Q: What are the two sequences?

A: The target is the hydrogenase maturation factor HypA from a Clostridia bacterium: MHELALAQEMLVILNEEAARHRLKKVTGITLEVGVLANVVPEALSFAFEALTGDTIFEGATLVLHKIPVKAVCQDCGESYTALQIPFFCPQCKSNKASILAGTELHIVNLMGEAHDDY

The starting binder is a nanobody, numbered sequentially along its chain: QVQLQESGGGLEQPGGSLRLSCATSGVTFSIRLMGWYRQAPGKQRELVATFTSRGRIYYADFVEGRFTISRDNAKNTVYLQMNGLRPEDTAVYYCHAYLYDRETRTFESYWGQGTQVTVSS

In silico complex, binder last:
Amino acid sequence: MHELALAQEMLVILNEEAARHRLKKVTGITLEVGVLANVVPEALSFAFEALTGDTIFEGATLVLHKIPVKAVCQDCGESYTALQIPFFCPQCKSNKASILAGTELHIVNLMGEAHDDY
Amino acid sequence: QVQLQESGGGLEQPGGSLRLSCATSGVTFSIRLMGWYRQAPGKQRELVATFTSRGRIYYADFVEGRFTISRDNAKNTVYLQMNGLRPEDTAVYYCHAYLYDRETRTFESYWGQGTQVTVSS
């Protein structure tokens, strides 16, 4: 399952972000997940749970916001969005599209408890 | 502009071997995952193997030790050595990469156009 491999790479990055913000515990992670990002959100959540035990991320709430495809039809020029695959132009039913958004997986925010600076 | 280019597909006999290559160009961000998917006619695209930036490798169960993924870091090229080919391995094989942009904290998904592998029955 490639979501496990992706989660491992994301955890490297999330550890760097947590250290940059001096967090001793992460309680929340917000991601934006594009429809075309090659990610099944439920599988990614499962992978995070499997990998975060005994880490500063243990028990963290993972919030996944779905990002629609933004597309321009190559046949009629209509701009549209889509929430799932497969998708088609709503005007002419073409499956030919230029993709403007929806391929990304974005780390929006980390929430947690900072180190004590006595 | 990021591009992934597969090569090495072709026609083989059962039990034969092929080596696929996936080269990247136009890369300005770090590659965090790179690997191979396949899609047979009428089936969903499925993972074959993936390789993390830190060298961890994941294989699909159907690989059963027959395929080996490897990487040439200097060339940003990933290989799939396919041995013991079977007719059910017939599919279009796609290279995939996640690139990570640290400034935007965003992974972007990139696909090649695919290379056909056909194993005669």

Q: Where does it sit?

A: It covers the target's helical face around A5, L6, Q8, E9, M10 and I13, the loop at A37 and N38, and the strand from E104 to V108. The binder's CDR1 and CDR2 meet the helix, while CDR3 reaches the helix and loop and pairs with the strand. All structures and binding outcomes here come from computation, with nothing measured.

Q: What does the first trial, L33S/R105H/T106F, do to the binder?

A: Predicted affinity falls sharply, and no reliable pose emerges. In the starting design, L33 rests on target A5, L6 and E9, while R105 and T106 hydrogen-bond to the target strand. Serine offers less nonpolar surface and phenylalanine lacks threonine's hydroxyl, but no single swap can be blamed.

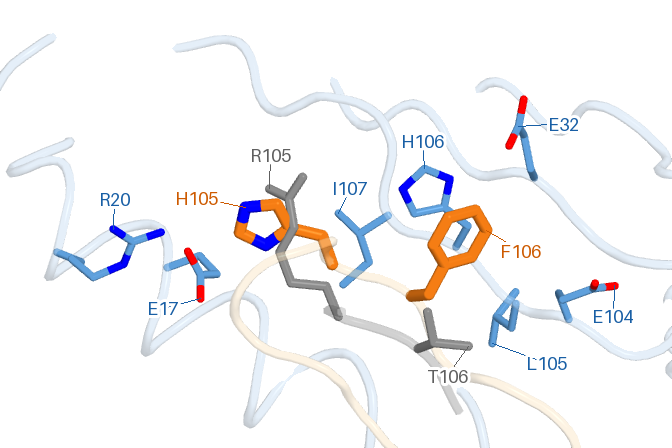
R105H/T106F near target E104, L105, H106 and I107, with old side chains gray, new ones orange and target residues blue. Here and below, any dashes link polar atoms that lie close in one sampled model; the discussion ignores those that don't recur across predictions.

Q: And L99I/E108R in CDR3?

A: This is predicted to bind better and becomes the running best. Binder position 99 has no lasting target contact in either form. E108 hydrogen-bonds to target T103 but sits beside the like-charged target E104. Arginine loses that bond and still lies against E104, so relief of repulsion is a plausible explanation.

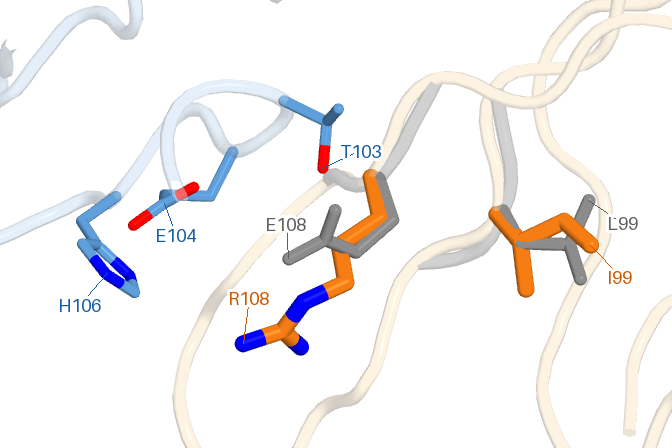
E108R/L99I with target T103, E104 and H106.

Q: What follows from T52Y/E103G/F107I?

A: Predicted affinity rises, and all three swaps carry forward. In CDR2, Y52 keeps threonine's contacts with target A5 and E9 and adds packing and a hydrogen bond to Q8, which binder Y58 releases. Binder I107 retains the backbone bond to target L105 but no longer reaches L6 or M10. Binder position 103 makes no steady contact. The tyrosine may drive the gain, though it is not tested alone.

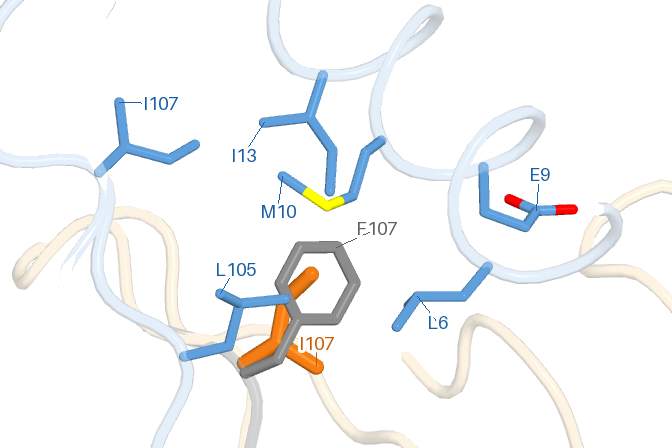
F107I among target L6, E9, M10, I13, L105 and I107.

Q: How does F29G/I107F/S109N compare?

A: It is predicted to bind far worse, and its placement is uncertain. In the running best, S109 touches target A37 and makes a backbone bond to T103, while binder I107 lies on target I13 and L105. F29 has no steady target contact, although glycine there might loosen CDR1.

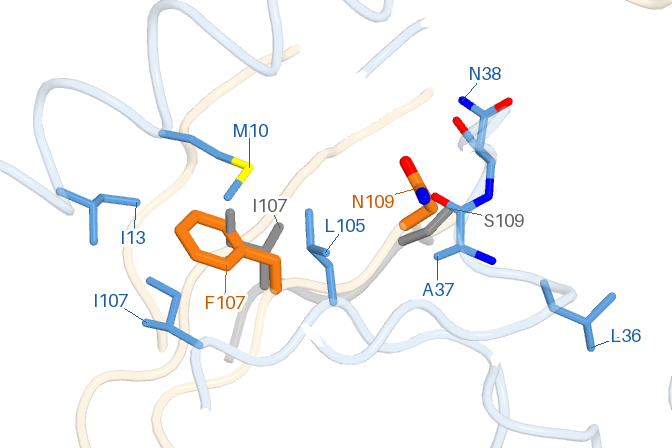
I107F/S109N laid onto the earlier pose, near target M10, I13, A37 and N38.

Q: What about R102L/I107F?

A: Predicted affinity drops steeply. Leucine removes a positive charge near target R20 but only grazes E17 and R20, and binder R105 loses touch with E17. F107 reaches more of the target helix, adding L6, E9 and M10, so the contacts do not readily explain a loss this large.

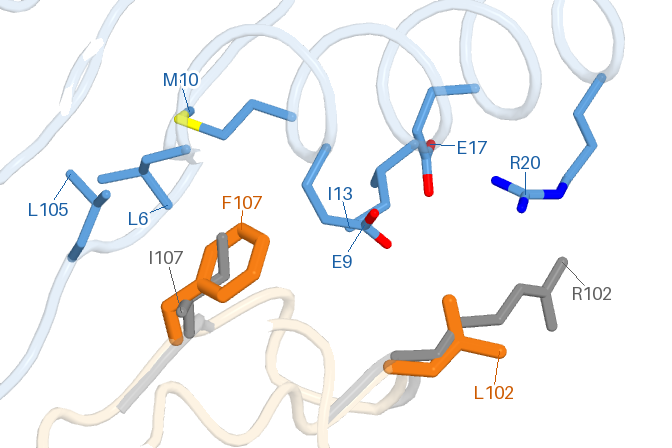
I107F/R102L with target L6, M10, I13, E17 and R20.

Q: And Y100N/T106P/R108L?

A: The variant is predicted to bind much worse, with no dependable pose. It replaces the ring resting on target I13, the hydroxyl bonded to target H106 and the positive charge beside target E104. Proline may also distort the stretch of CDR3 that pairs with the strand.

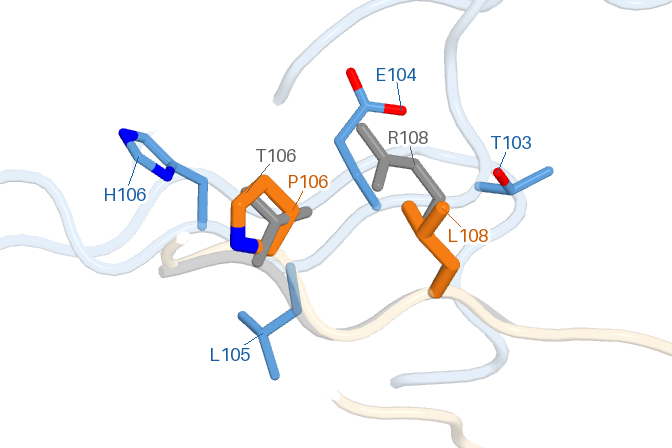
T106P/R108L laid onto the earlier pose, beside target T103, E104, L105 and H106.

Q: What does I107F/S109N do with F29 left in place?

A: Predicted affinity again falls a long way, and the pose is unresolved. F29G is therefore not needed for such a loss. On this running best, enlarging the side chains facing target I13 and A37 together is poorly tolerated.

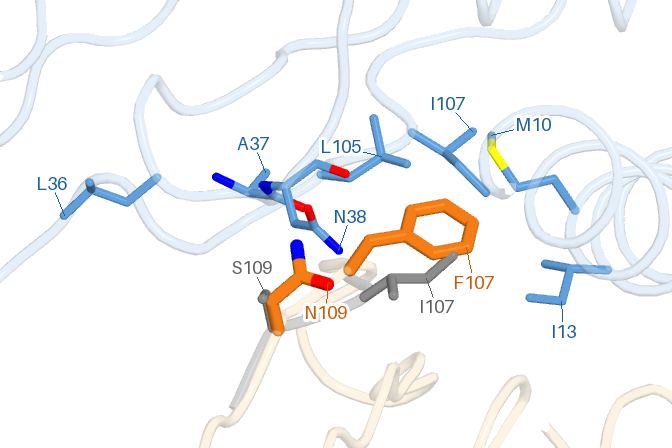
I107F/S109N laid onto the earlier pose, with target I13, A37, N38 and L105.

Q: How does R32A/Y98F/I107F fare?

A: It is predicted to bind far worse and has no trustworthy placement. Alanine removes the CDR1 salt bridge to target E9 and the long side chain lying on I13. Phenylalanine at 98 lacks the hydroxyl of a tyrosine that hydrogen-bonds to the target's A37 and N38. These effects cannot be separated here.

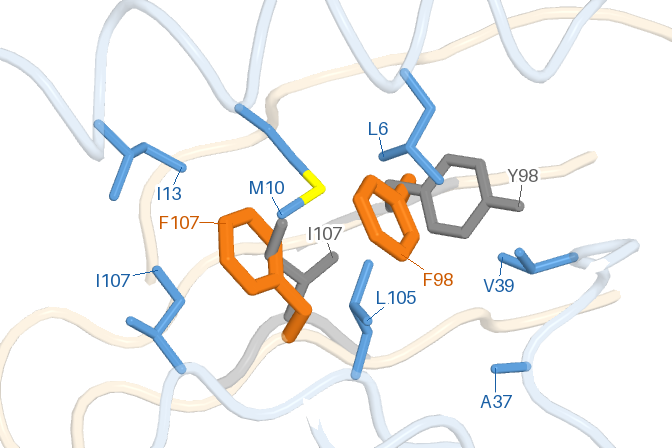
I107F/Y98F laid onto the earlier pose, near target L6, M10, I13 and A37.

Q: What happens with Y52I/S53N/S109V?

A: There is a large fall in predicted affinity, without a settled pose. In the running best, Y52 hydrogen-bonds to target Q8 and S53 to target E9. Isoleucine cannot supply the first bond and asparagine may fit the second poorly, while valine adds a branched side chain beside target A37.

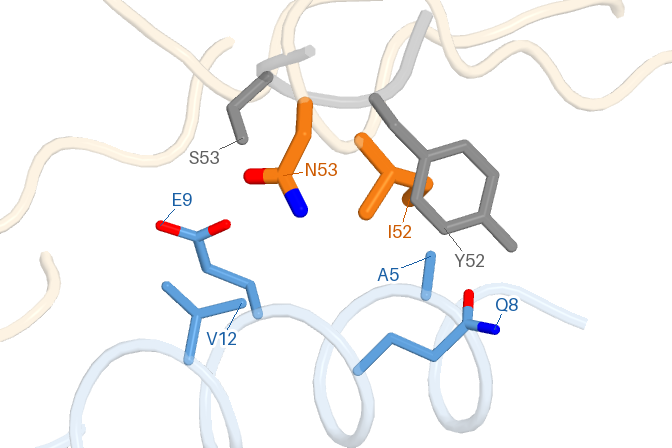
Y52I/S53N with target A5, Q8, E9 and V12.

Q: And Y98F/S109N?

A: Predicted affinity falls, and the binder is modelled in a different pose. F98 now lies against target L36, I85, P86 and F87, while N109 meets F87, F88 and N95. Losing the tyrosine's bonds to the target loop may leave the original placement less secure.

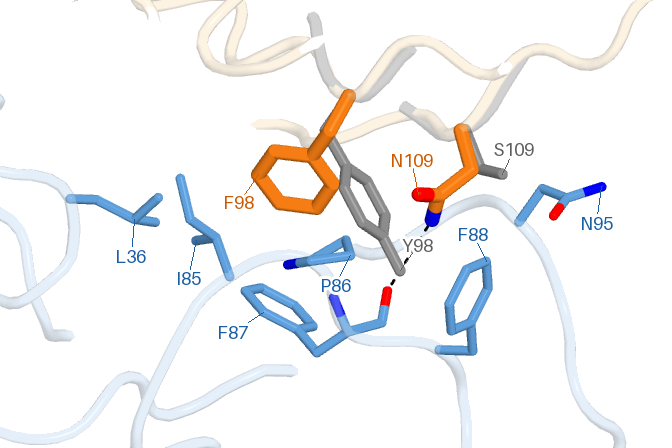
Y98F/S109N near target L36, I85, P86, F87, F88 and N95, with the old binder laid onto the new pose.

Q: What comes of H96S/S109Y?

A: It is predicted to bind worse. H96 only brushes target N38, and serine makes no steady contact. Y109 keeps the backbone bond to target T103 and gains a hydrogen bond to N38, but binder Y37 and Y98 trade their bonds to N38 for bonds to target H2. The new ring may be displacing useful neighbours.

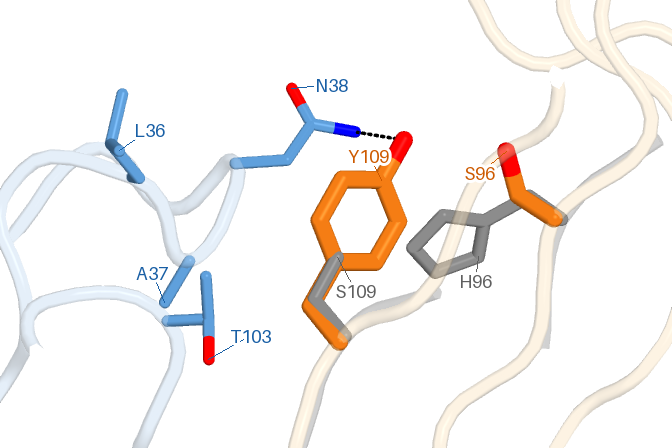
S109Y/H96S with target L36, A37, N38 and T103.

Q: What about Y52N/Y98K?

A: Predicted affinity falls heavily. N52 still hydrogen-bonds to target Q8 and adds a bond to the A5 backbone, but no longer packs against Q8. K98 keeps a bond to the target A37 backbone while losing L6 and N38. Polar bonds seem a poor substitute for the two rings, and lysine brings a charge toward a nonpolar patch.

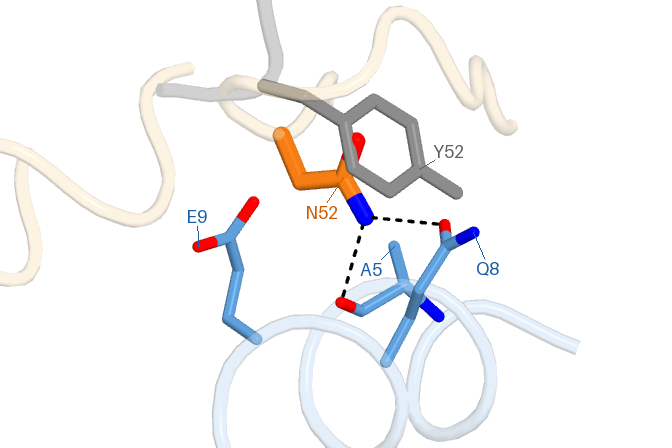
Y52N beside target A5, Q8 and E9.

Q: And L33Q/I107K?

A: This is predicted to bind much worse, and no clear pose forms. Binder L33 covers target A5 and L6, and binder I107 covers target I13 and L105. Putting an amide and a charge against those hydrophobic surfaces probably costs water contacts that the interface cannot replace.

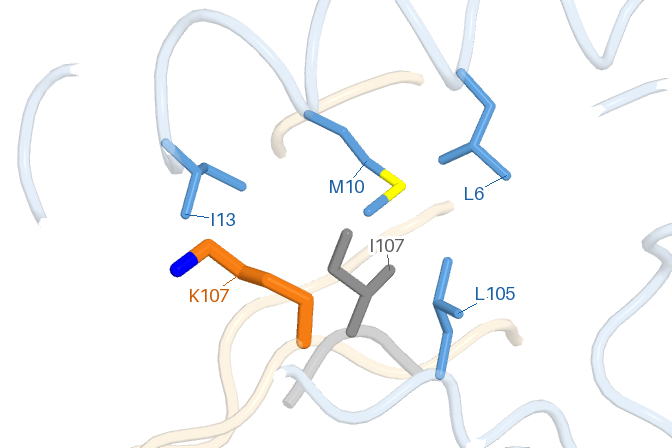
I107K laid onto the earlier pose, among target L6, M10, I13 and L105.

Q: What does Y98F/I107F/S109N give?

A: Predicted affinity rises, making this the running best. F98 gives up the target loop and settles against L6, E9, M10 and L105. F107 lies on target M10, I13, L105 and I107 and keeps its backbone bond to L105. N109 touches target L6 and hydrogen-bonds to the A37 backbone, as Y98 did before.

Both I107F/S109N and Y98F/S109N are predicted to bind worse without the remaining swap, so these changes depend on one another. A reasonable inference is that asparagine takes over the polar role at the loop while the two phenylalanines fill the hydrophobic groove together.

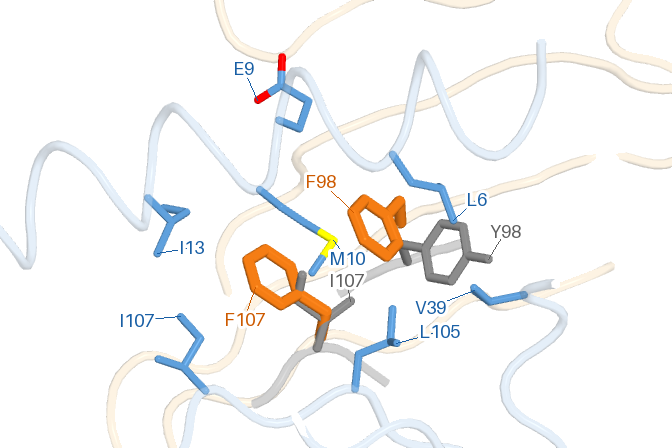
I107F/Y98F among target L6, E9, M10, I13, L105 and I107.

Q: How does S53I/Y100F/R102F compare with that?

A: It is predicted to bind far worse, with its position left in doubt. Isoleucine removes the hydroxyl that S53 offers target E9. In this running best R102 forms a salt bridge with target E17, which phenylalanine cannot make. Y100F keeps a ring available for target I13, but its own effect is unknown.

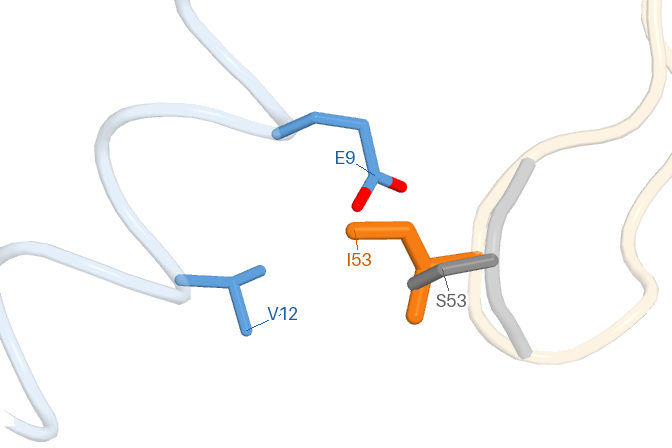
S53I laid onto the earlier pose, next to target E9 and V12.

Q: And Y52R/F98L/R102E?

A: Predicted affinity drops substantially. R52 gains a salt bridge with target E9 but loses A5 and the hydrogen bond to Q8. L98 touches only target L6, leaving E9, M10 and L105. E102 pairs with target R20 but now faces a like charge at E17. The new salt bridges apparently do not make up for the lost packing and the broken E17 pair.

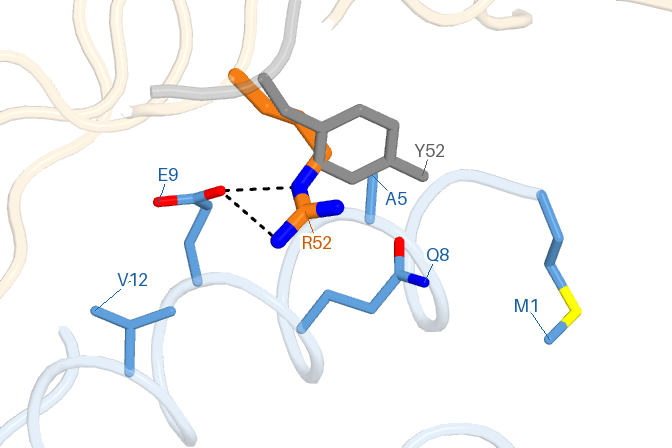
Y52R with target M1, A5, Q8, E9 and V12.

Q: What about Y52W/F98Y?

A: The variant is predicted to bind far worse and lacks a convincing pose. Tryptophan is bulkier than Y52 and may not reproduce its bond to target Q8. F98Y recreates the binder's Y98, F107 and N109 combination, which also fares badly in the I107F/S109N trial. The hydroxyl may compete with N109 for the target loop.

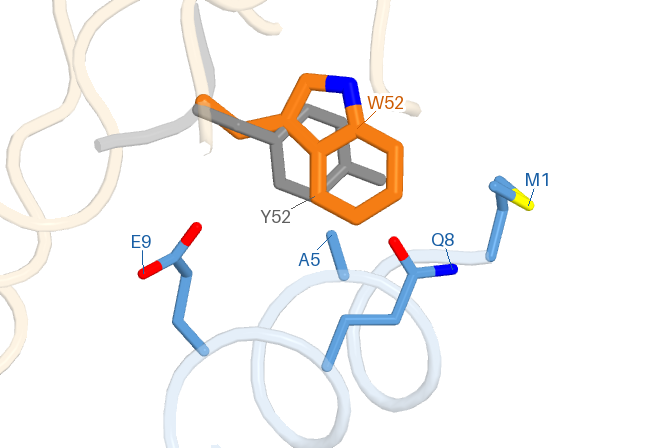
Y52W laid onto the earlier pose, near target M1, A5, Q8 and E9.

Q: Which design is best overall?

A: It is the one from the Y98F/I107F/S109N trial, which is predicted to bind far better than the start and has a confidently modelled interface. Its net swaps are T52Y/Y98F/L99I/E103G/E108R/S109N, with position 107 back at its original phenylalanine: QVQLQESGGGLEQPGGSLRLSCATSGVTFSIRLMGWYRQAPGKQRELVATFYSRGRIYYADFVEGRFTISRDNAKNTVYLQMNGLRPEDTAVYYCHAFIYDRGTRTFRNYWGQGTQVTVSS

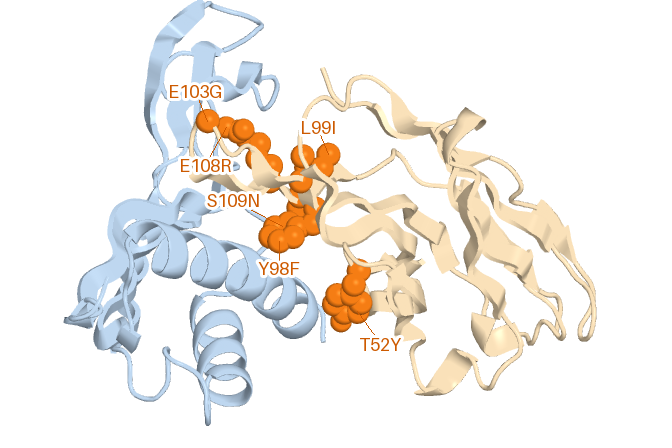
The final complex, with the target pale blue, the binder pale orange and side chains that differ from the start as orange spheres.

Q: What does this target want from a binder?

A: The predictions favor hydrophobic cover for the target's L6, M10, I13 and L105, supplied by binder F98 and F107 with L33 and Y100 alongside. That phenylalanine pair is favored together with N109, which bonds to the target A37 backbone. CDR3 also needs to keep its backbone pairing with the target strand.

Around this core, the predictions favor tyrosine at binder 52 for target Q8, R32 and the small polar S53 for target E9, and arginines at 102 and 108 near target E17 and E104.

They disfavor variants that put polar or charged side chains at binder 33 and 107, proline in the pairing strand, replacements for Y52, or tyrosine at 98 alongside F107 and N109. Since every trial combines swaps, these preferences are firmer for the combinations than for any single residue.